User: The target is CTN_0877, a putative regulatory protein from Thermotoga neapolitana, and the binder is a nanobody. Where do they meet?

Target sequence: MYGLINIGFGNVIAGDRVIAIVNPESSPLKRMKDEAKIEGKLIDATYGRKTRSIIITDSNHIILSAIQPETIAQRFMENFYEIEKTLREGKK

Starting nanobody: QLQLVESGGGLVQAGGSMRLSCAASRNIAGMLLGWHRQAPGKQRELVAKILRQVTLSADSVKGRFTISRDNTKNTVYLQMNSLKVEDTAVYYCAAIDPERRRMYWGQGTQVTVSS

Folding the sequences together gives this model.
């Protein structure tokens, strides 16, 4: 159904745990990182690159990725796209 | 057996705003929901889609249209702002049910943007 999502540098996350994918430009990223870090719920998968996506899980973990949020969102939805593609290419 | 019923369409002046609703006949949690549109003489195109709180929108509407959902009401919304004449189309609600591996469509609602 959801599968695994590649978030860069060989890291994958469980798609069924993803709630939101947000752009850090419009958010108080420092506060989110500091709070998650204090609670032991910060996962930095950027390898030191600029954070482009903040992924929020149903366990309130904050996962940082250097991959653009639109790309991660497309990967998150990919199995549903396969259902749509199969139905569109199927004959009546 | 999922019925989708769109409402909220009509005539609106360019630059205006409009909100479309899509009522589902049963629980839509876990489904990928979307809005598509078809303008006269054109193919139906994706406008926006949502899975949980993750959204994607077509470039032509990015920043102007916002898809949202209320699972407690089994309803999907499309907030359309800064409407243009080229947004004139029939708007369709769609749902992909991954457990049944089916796609469902509403009958559509007309949106007409006048200059």
């Amino acid at each position: 159904m959801y599968g695994l999502i590649n978030i860069g540098f060989g890291n994958v996350i469980a798609g069924d745990r993803v709630i939101a994918i947000v752009n850090p430009e419009s958010s108080p990223l420092k506060r989110m990182k500091d709070e998650a870090k204090i609670e032991g719920k910060l996962i930095d998968a950027t390898y030191g690159r600029k954070t482009r996506s903040i992924i929020i899980t149903d366990s309130n973990h904050i996962i940082l990725s250097a991959i653009q949020p639109e790309t991660i969102a497309q990967r998150f939805m990919e199995n549903f796209y396969e259902i749509e593609k199969t139905l569109r290419e199927g004959k009546k | 057996q999922l019925q989708l019923v769109e409402s909220g369409g009509g005539l609106v002046q360019a630059g205006g705003s409009m909100r479309l609703s899509c009522a589902a006949s049963r629980n839509i949690a876990g489904m990928l929901l979307g809005w598509h549109r078809q303008a006269p003489g054109k193919q139906r195109e994706l406008v926006a889609k949502i899975l949980r709180q993750v959204t994607l929108s077509a470039d032509s509407v990015k920043g102007r249209f916002t898809i949202s959902r209320d699972n407690t009401k089994n309803t999907v919304y499309l907030q359309m702002n800064s409407l243009k004449v080229e947004d004139t189309a029939v708007y369709y609600c769609a749902a992909i049910d991954p457990e049944r591996r089916r796609m469902y469509w509403g009958q559509g609602t007309q949106v007409t943007v006048s200059s």

Reply: The site combines the target's N-terminal M1 and Y2, the stretch from D16 into the I19 to I21 strand, and a helical face from E70 onward that carries the hydrophobic F76, M77 and F80. Numbering is sequential along each chain, with no antibody scheme. Every structure and every change in binding described here is a computational estimate, not a measurement.

User: What happens in the first step, with L32W and V54W in the binder?

Reply: L32 in CDR1 rests on the target's M77 and F80, while V54 in CDR2 sits among A20, I21, A73, F76 and M77. The variant is predicted to bind far worse than the start, which is kept. No reliable bound structure emerges. Tryptophan is probably too large for the space around V54, though either mutation could be responsible.

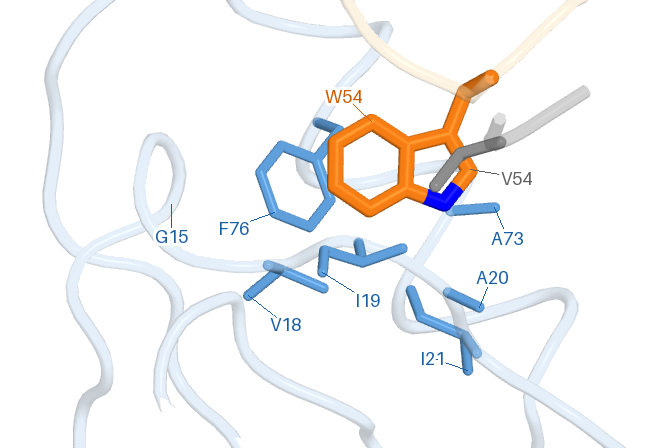
V54W is shown with the old side chain gray, the new one orange and target residues, including A20, I21, A73 and F76, blue. Only one of the repeated predictions is pictured each time, with dashes for its possible hydrogen bonds; the discussion ignores those that don't recur across predictions.

User: What about Q53M with R101K?

Reply: Q53 in CDR2 lies against the target's I19, and their backbones share a hydrogen bond. R101 in CDR3 grazes I83 and L87. Computed binding goes up, making this the best design so far. M53 keeps both interactions with I19 and also reaches A20. A nonpolar side chain plausibly suits that hydrophobic strand, but R101K may contribute too.

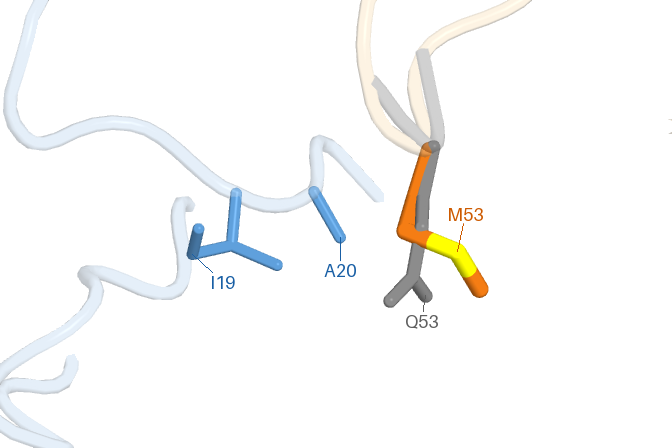
Q53M is shown beside target residues I19 and A20.

User: And L56H on that design?

Reply: L56 in CDR2 lies along the target helix, against E70, A73, Q74 and M77. With histidine, the nanobody is less likely to bind, by the model, so leucine stays. H56 retains only a glancing contact with M77, suggesting that its flat, polar ring follows the helix less closely.

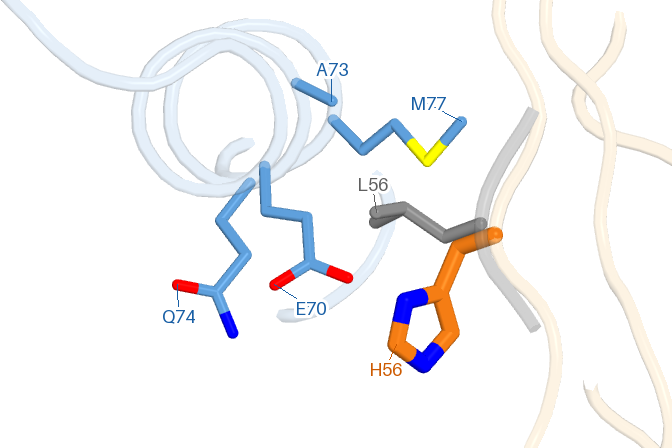
L56H is shown with target residues E70, A73, Q74 and M77.

User: How do T55W and I96W fare?

Reply: T55 in CDR2 brushes the target's A73 and M77, and I96 in CDR3 rests on F80 and I83. Computed binding goes down, and both mutations are dropped. W55 only skims M77, while W96 meets F80 and E84 but leaves I83. The binder's L32 also loses M77, and its M103 loses E84, so the added bulk may displace neighbouring contacts.

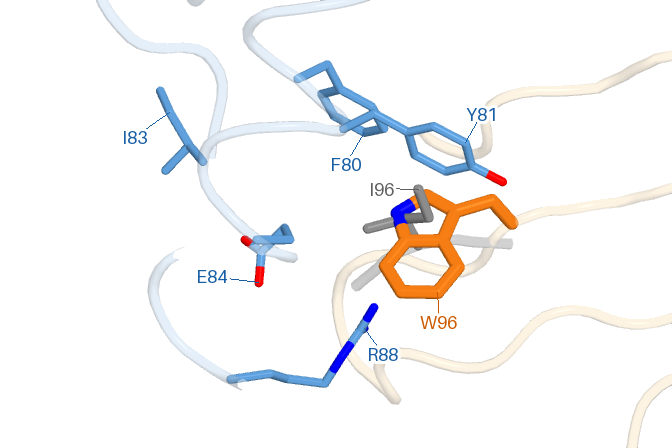
I96W is shown near target residues F80, I83 and E84.

User: What does G30W with K101W do?

Reply: G30 in CDR1 lightly touches the target's Y2 and F80, as K101 does I83 and L87. This pair is predicted to bind far worse than the best design so far and is discarded. The model cannot place it reliably, so contacts offer no explanation. Replacing tiny, flexible glycine might crowd or distort CDR1.

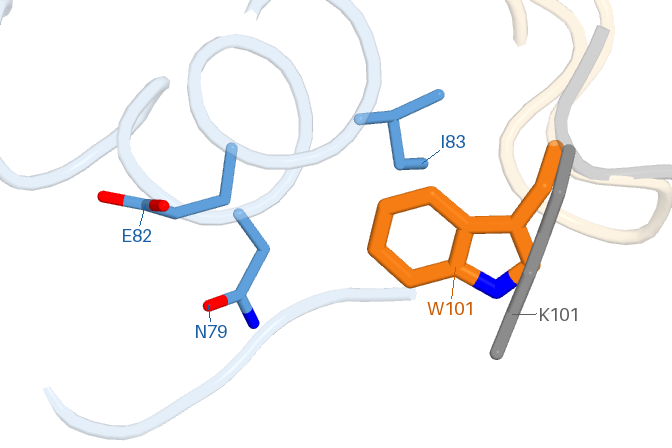
K101W is laid onto the earlier design's pose, near target residues N79, E82 and I83.

User: And G30P with M53D?

Reply: G30 sits at the edge of the target's Y2 and F80, and M53 covers I19 and A20. The model makes this variant less likely to bind, so neither mutation is kept. P30 grazes only F80. D53 preserves the backbone hydrogen bond to I19 but loses the packing. A short, charged side chain probably suits that nonpolar patch poorly, and proline may also constrain CDR1.

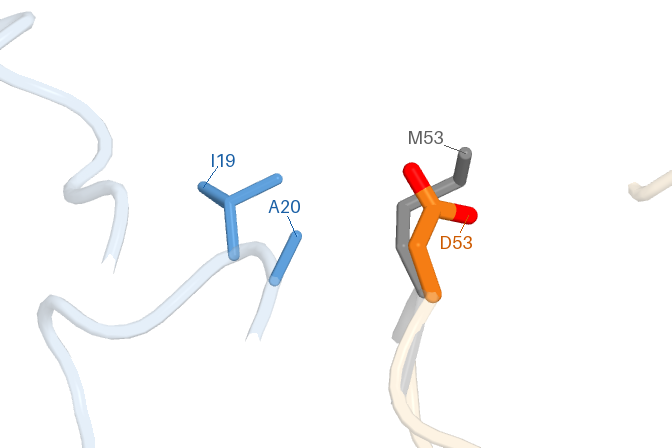
M53D is shown beside target residues I19 and A20.

User: Suppose the step is G30T with I50W?

Reply: Both original residues make only faint contact, G30 with the target's Y2 and F80, and I50 in CDR2 with M77. Computed binding goes down sharply, and the best design so far stands. There is no dependable complex to inspect. These positions may support the nanobody's own shape, which can matter even without much target contact.

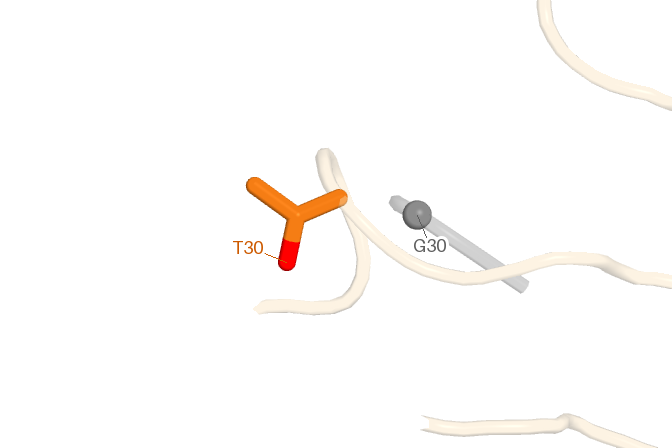
G30T is shown with no target residue close enough to be drawn.

User: What about R52T alone?

Reply: R52 in CDR2 lies against the target's Y2 and I19, and hydrogen bonds to Y2 and the backbone of D16 and V18. The mutant is far less likely to bind, by the model, so arginine stays. No convincing bound arrangement is found. Threonine is probably too short to replace arginine's hydrogen bonds to the target backbone.

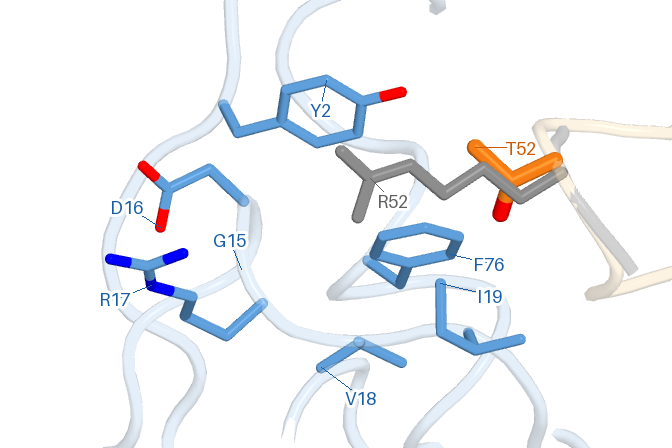
R52T is laid onto the earlier design's pose, with target residues including Y2, D16, V18 and I19.

User: And L51N?

Reply: L51 in CDR2 nestles among the target's Y2, F76, M77 and F80. With asparagine, the design is predicted to bind far worse, and leucine is retained. The variant has no trustworthy placement. Since the two side chains are similar in size, the likely problem is burying a polar amide in a hydrophobic cluster.

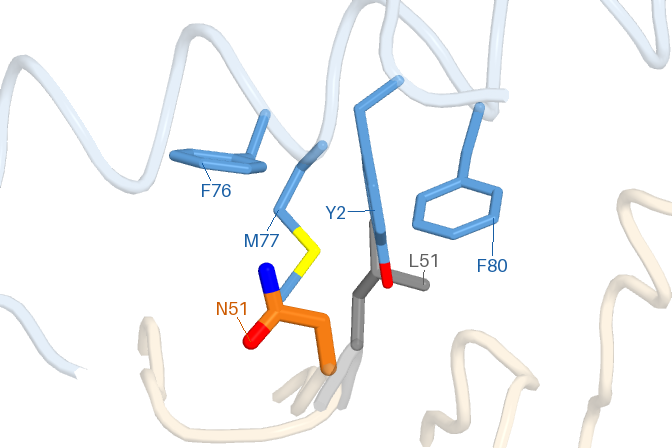
L51N is shown among target residues Y2, F76, M77 and F80.

User: How about V54M with K101M?

Reply: V54 fits between the target's strand, at A20 and I21, and its helix, at A73, F76 and M77. K101 just reaches I83 and L87. Computed binding goes down steeply, so both mutations are left behind. The bound structure is uncertain. As with tryptophan, position 54 may lack room for a longer side chain, although neither step tests it alone.

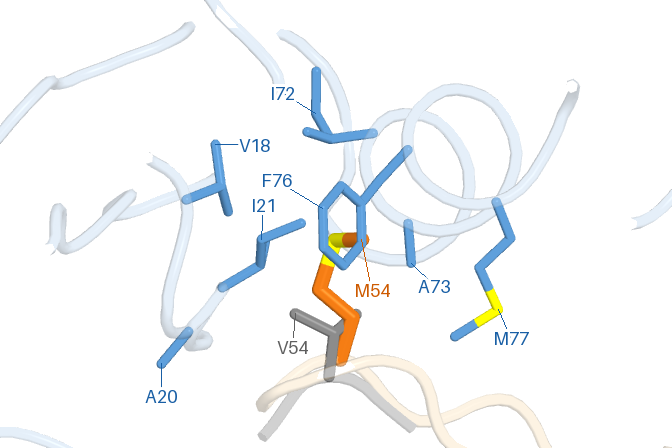
V54M is laid onto the earlier design's pose, among target residues including A20, I21, A73 and F76.

User: What comes of I28V with R102E?

Reply: I28 in CDR1 has no consistent contact with the target, and R102 in CDR3 only brushes its L87. The variant is predicted to bind better and becomes the best design so far. V28 still makes no regular contact, and E102 still brushes L87, so the contacts do not explain the gain. An effect on loop shape or overall charge is possible.

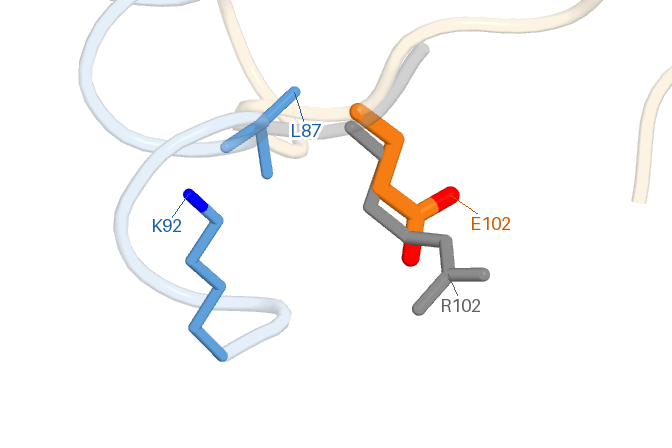
R102E is shown near target residues L87 and K92.

User: From there, what about L51I with R52V?

Reply: L51 contacts the target's Y2, F76, M77 and F80. R52 rests on Y2 and I19 and hydrogen bonds to the backbone of D16 and V18. By the model, this pair is far less likely to bind, and it is dropped. No clear binding mode remains. Valine's side chain cannot form hydrogen bonds, which could be explanation enough, so whether isoleucine fits at 51 stays open.

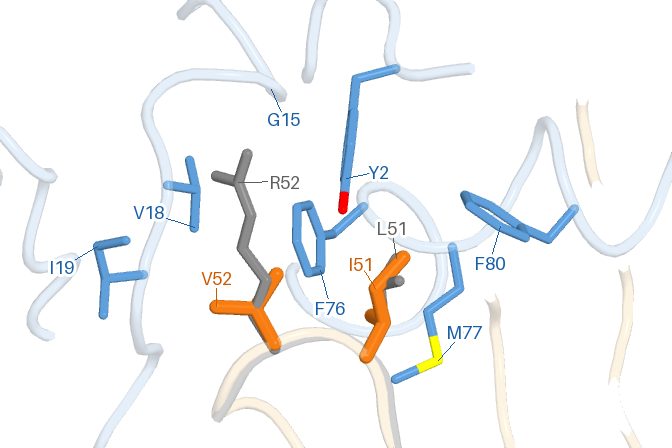
R52V and L51I are laid onto the earlier design's pose, near target residues including Y2, V18, F76 and F80.

User: And K101G with E102D?

Reply: In CDR3, K101 skims the target's I83 and L87, and E102 skims L87. Computed binding goes down, leaving the best design so far unchanged. The same light contacts persist, so they give no reason for the drop. Glycine might loosen the loop, but the shorter aspartate could matter too.

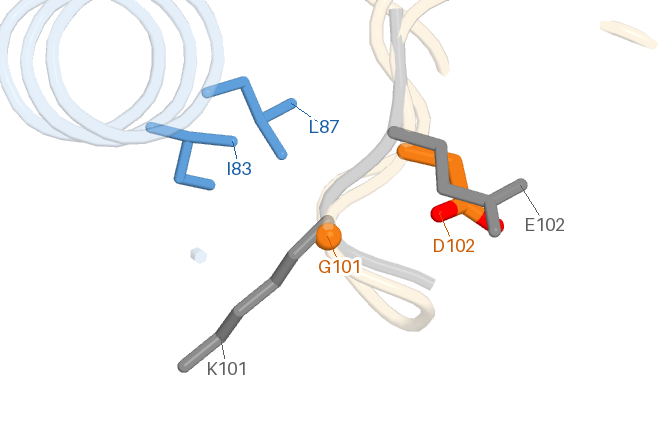
K101G and E102D are shown with target residues I83 and L87.

User: What happens with R52Y and L56H?

Reply: R52 engages the target's Y2, I19 and the backbone of D16 and V18, while L56 covers E70, A73, Q74 and M77. The combination is predicted to bind far worse and is set aside. It yields no reliable complex. L56H alone already lowers computed binding in an earlier design, and tyrosine probably adds to the loss because it cannot reproduce arginine's hydrogen bonds.

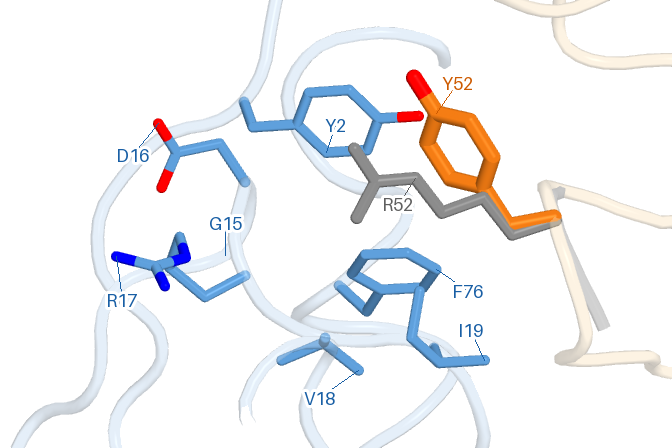
R52Y is laid onto the earlier design's pose, with target residues including Y2, D16, V18 and I19.

User: How does L51F with M103R fare?

Reply: L51 sits against the target's Y2, F76, M77 and F80, and M103 in CDR3 against E84. Computed binding goes down a long way, and neither mutation is carried forward. F51 keeps the aromatic neighbours but loses M77. R103 lies on L87, close to the target's R88, and the binder's I96 loses I83. Both a poorly fitting ring and repulsion between the arginines are plausible causes.

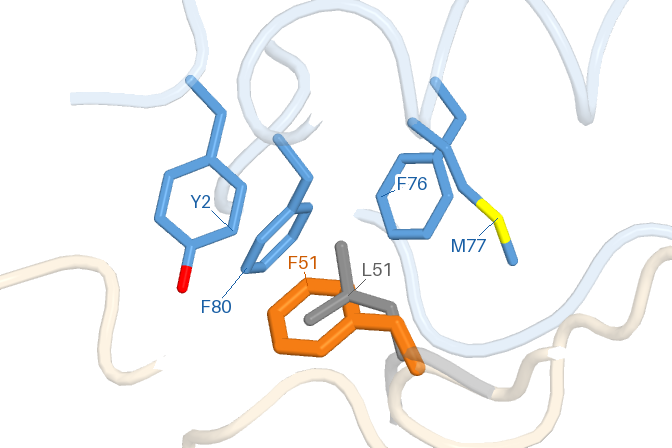
L51F is shown among target residues Y2, F76, M77 and F80.

User: And P98L?

Reply: P98 in CDR3 touches the target's M1 and F80. With leucine, the nanobody is more likely to bind, by the model, and this becomes the best design so far. L98 keeps only F80, but contacts shift elsewhere. The binder's L32 and K49 now meet E84, with K49 forming a salt bridge. Meanwhile L32 and V54 lose M77, and L56 loses E70. Removing the rigid proline may let the nanobody settle differently along the helix.

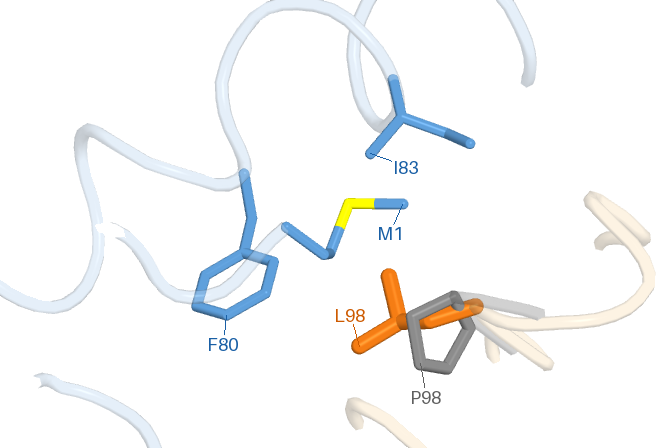
P98L is shown near target residues M1, F80 and I83.

User: Which design is best overall?

Reply: The one carrying I28V, Q53M, P98L, R101K and R102E. It is predicted to bind far better than the start, and its interface is modelled with confidence.

Final sequence: QLQLVESGGGLVQAGGSMRLSCAASRNVAGMLLGWHRQAPGKQRELVAKILRMVTLSADSVKGRFTISRDNTKNTVYLQMNSLKVEDTAVYYCAAIDLERKEMYWGQGTQVTVSS

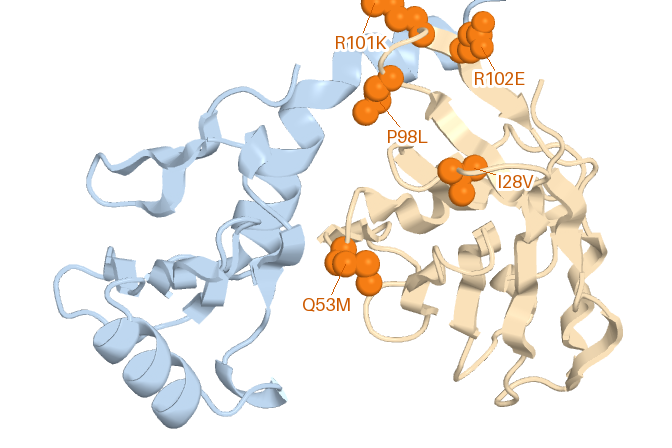
The whole final complex is shown with the target pale blue, the binder pale orange and the side chains that differ from the start as orange spheres.

User: So what does this target want from a binder?

Reply: The predictions favor an interface centred on CDR2. The clearest cases, each tested alone, are leucine at 51 in the target's hydrophobic cluster, arginine at 52 reaching the backbone of D16 and V18, and leucine at 56 on the helix. Paired mutations suggest a nonpolar methionine at 53 over I19 and A20, and a compact valine at 54.

Around that core, the favored design sets its L32 and L98 on the target's F80, and its I96 on E84 and L87. Its K49 and K62 form salt bridges with the target's E84 and E70, respectively.

The predictions argue against polar replacements at 51 or 56 and against losing R52. Less certainly, because those mutations come in pairs, they also disfavor replacing G30, adding bulk at 51, 54 or 96, putting aspartate at 53, and placing a positive charge at 103 beside the target's R88.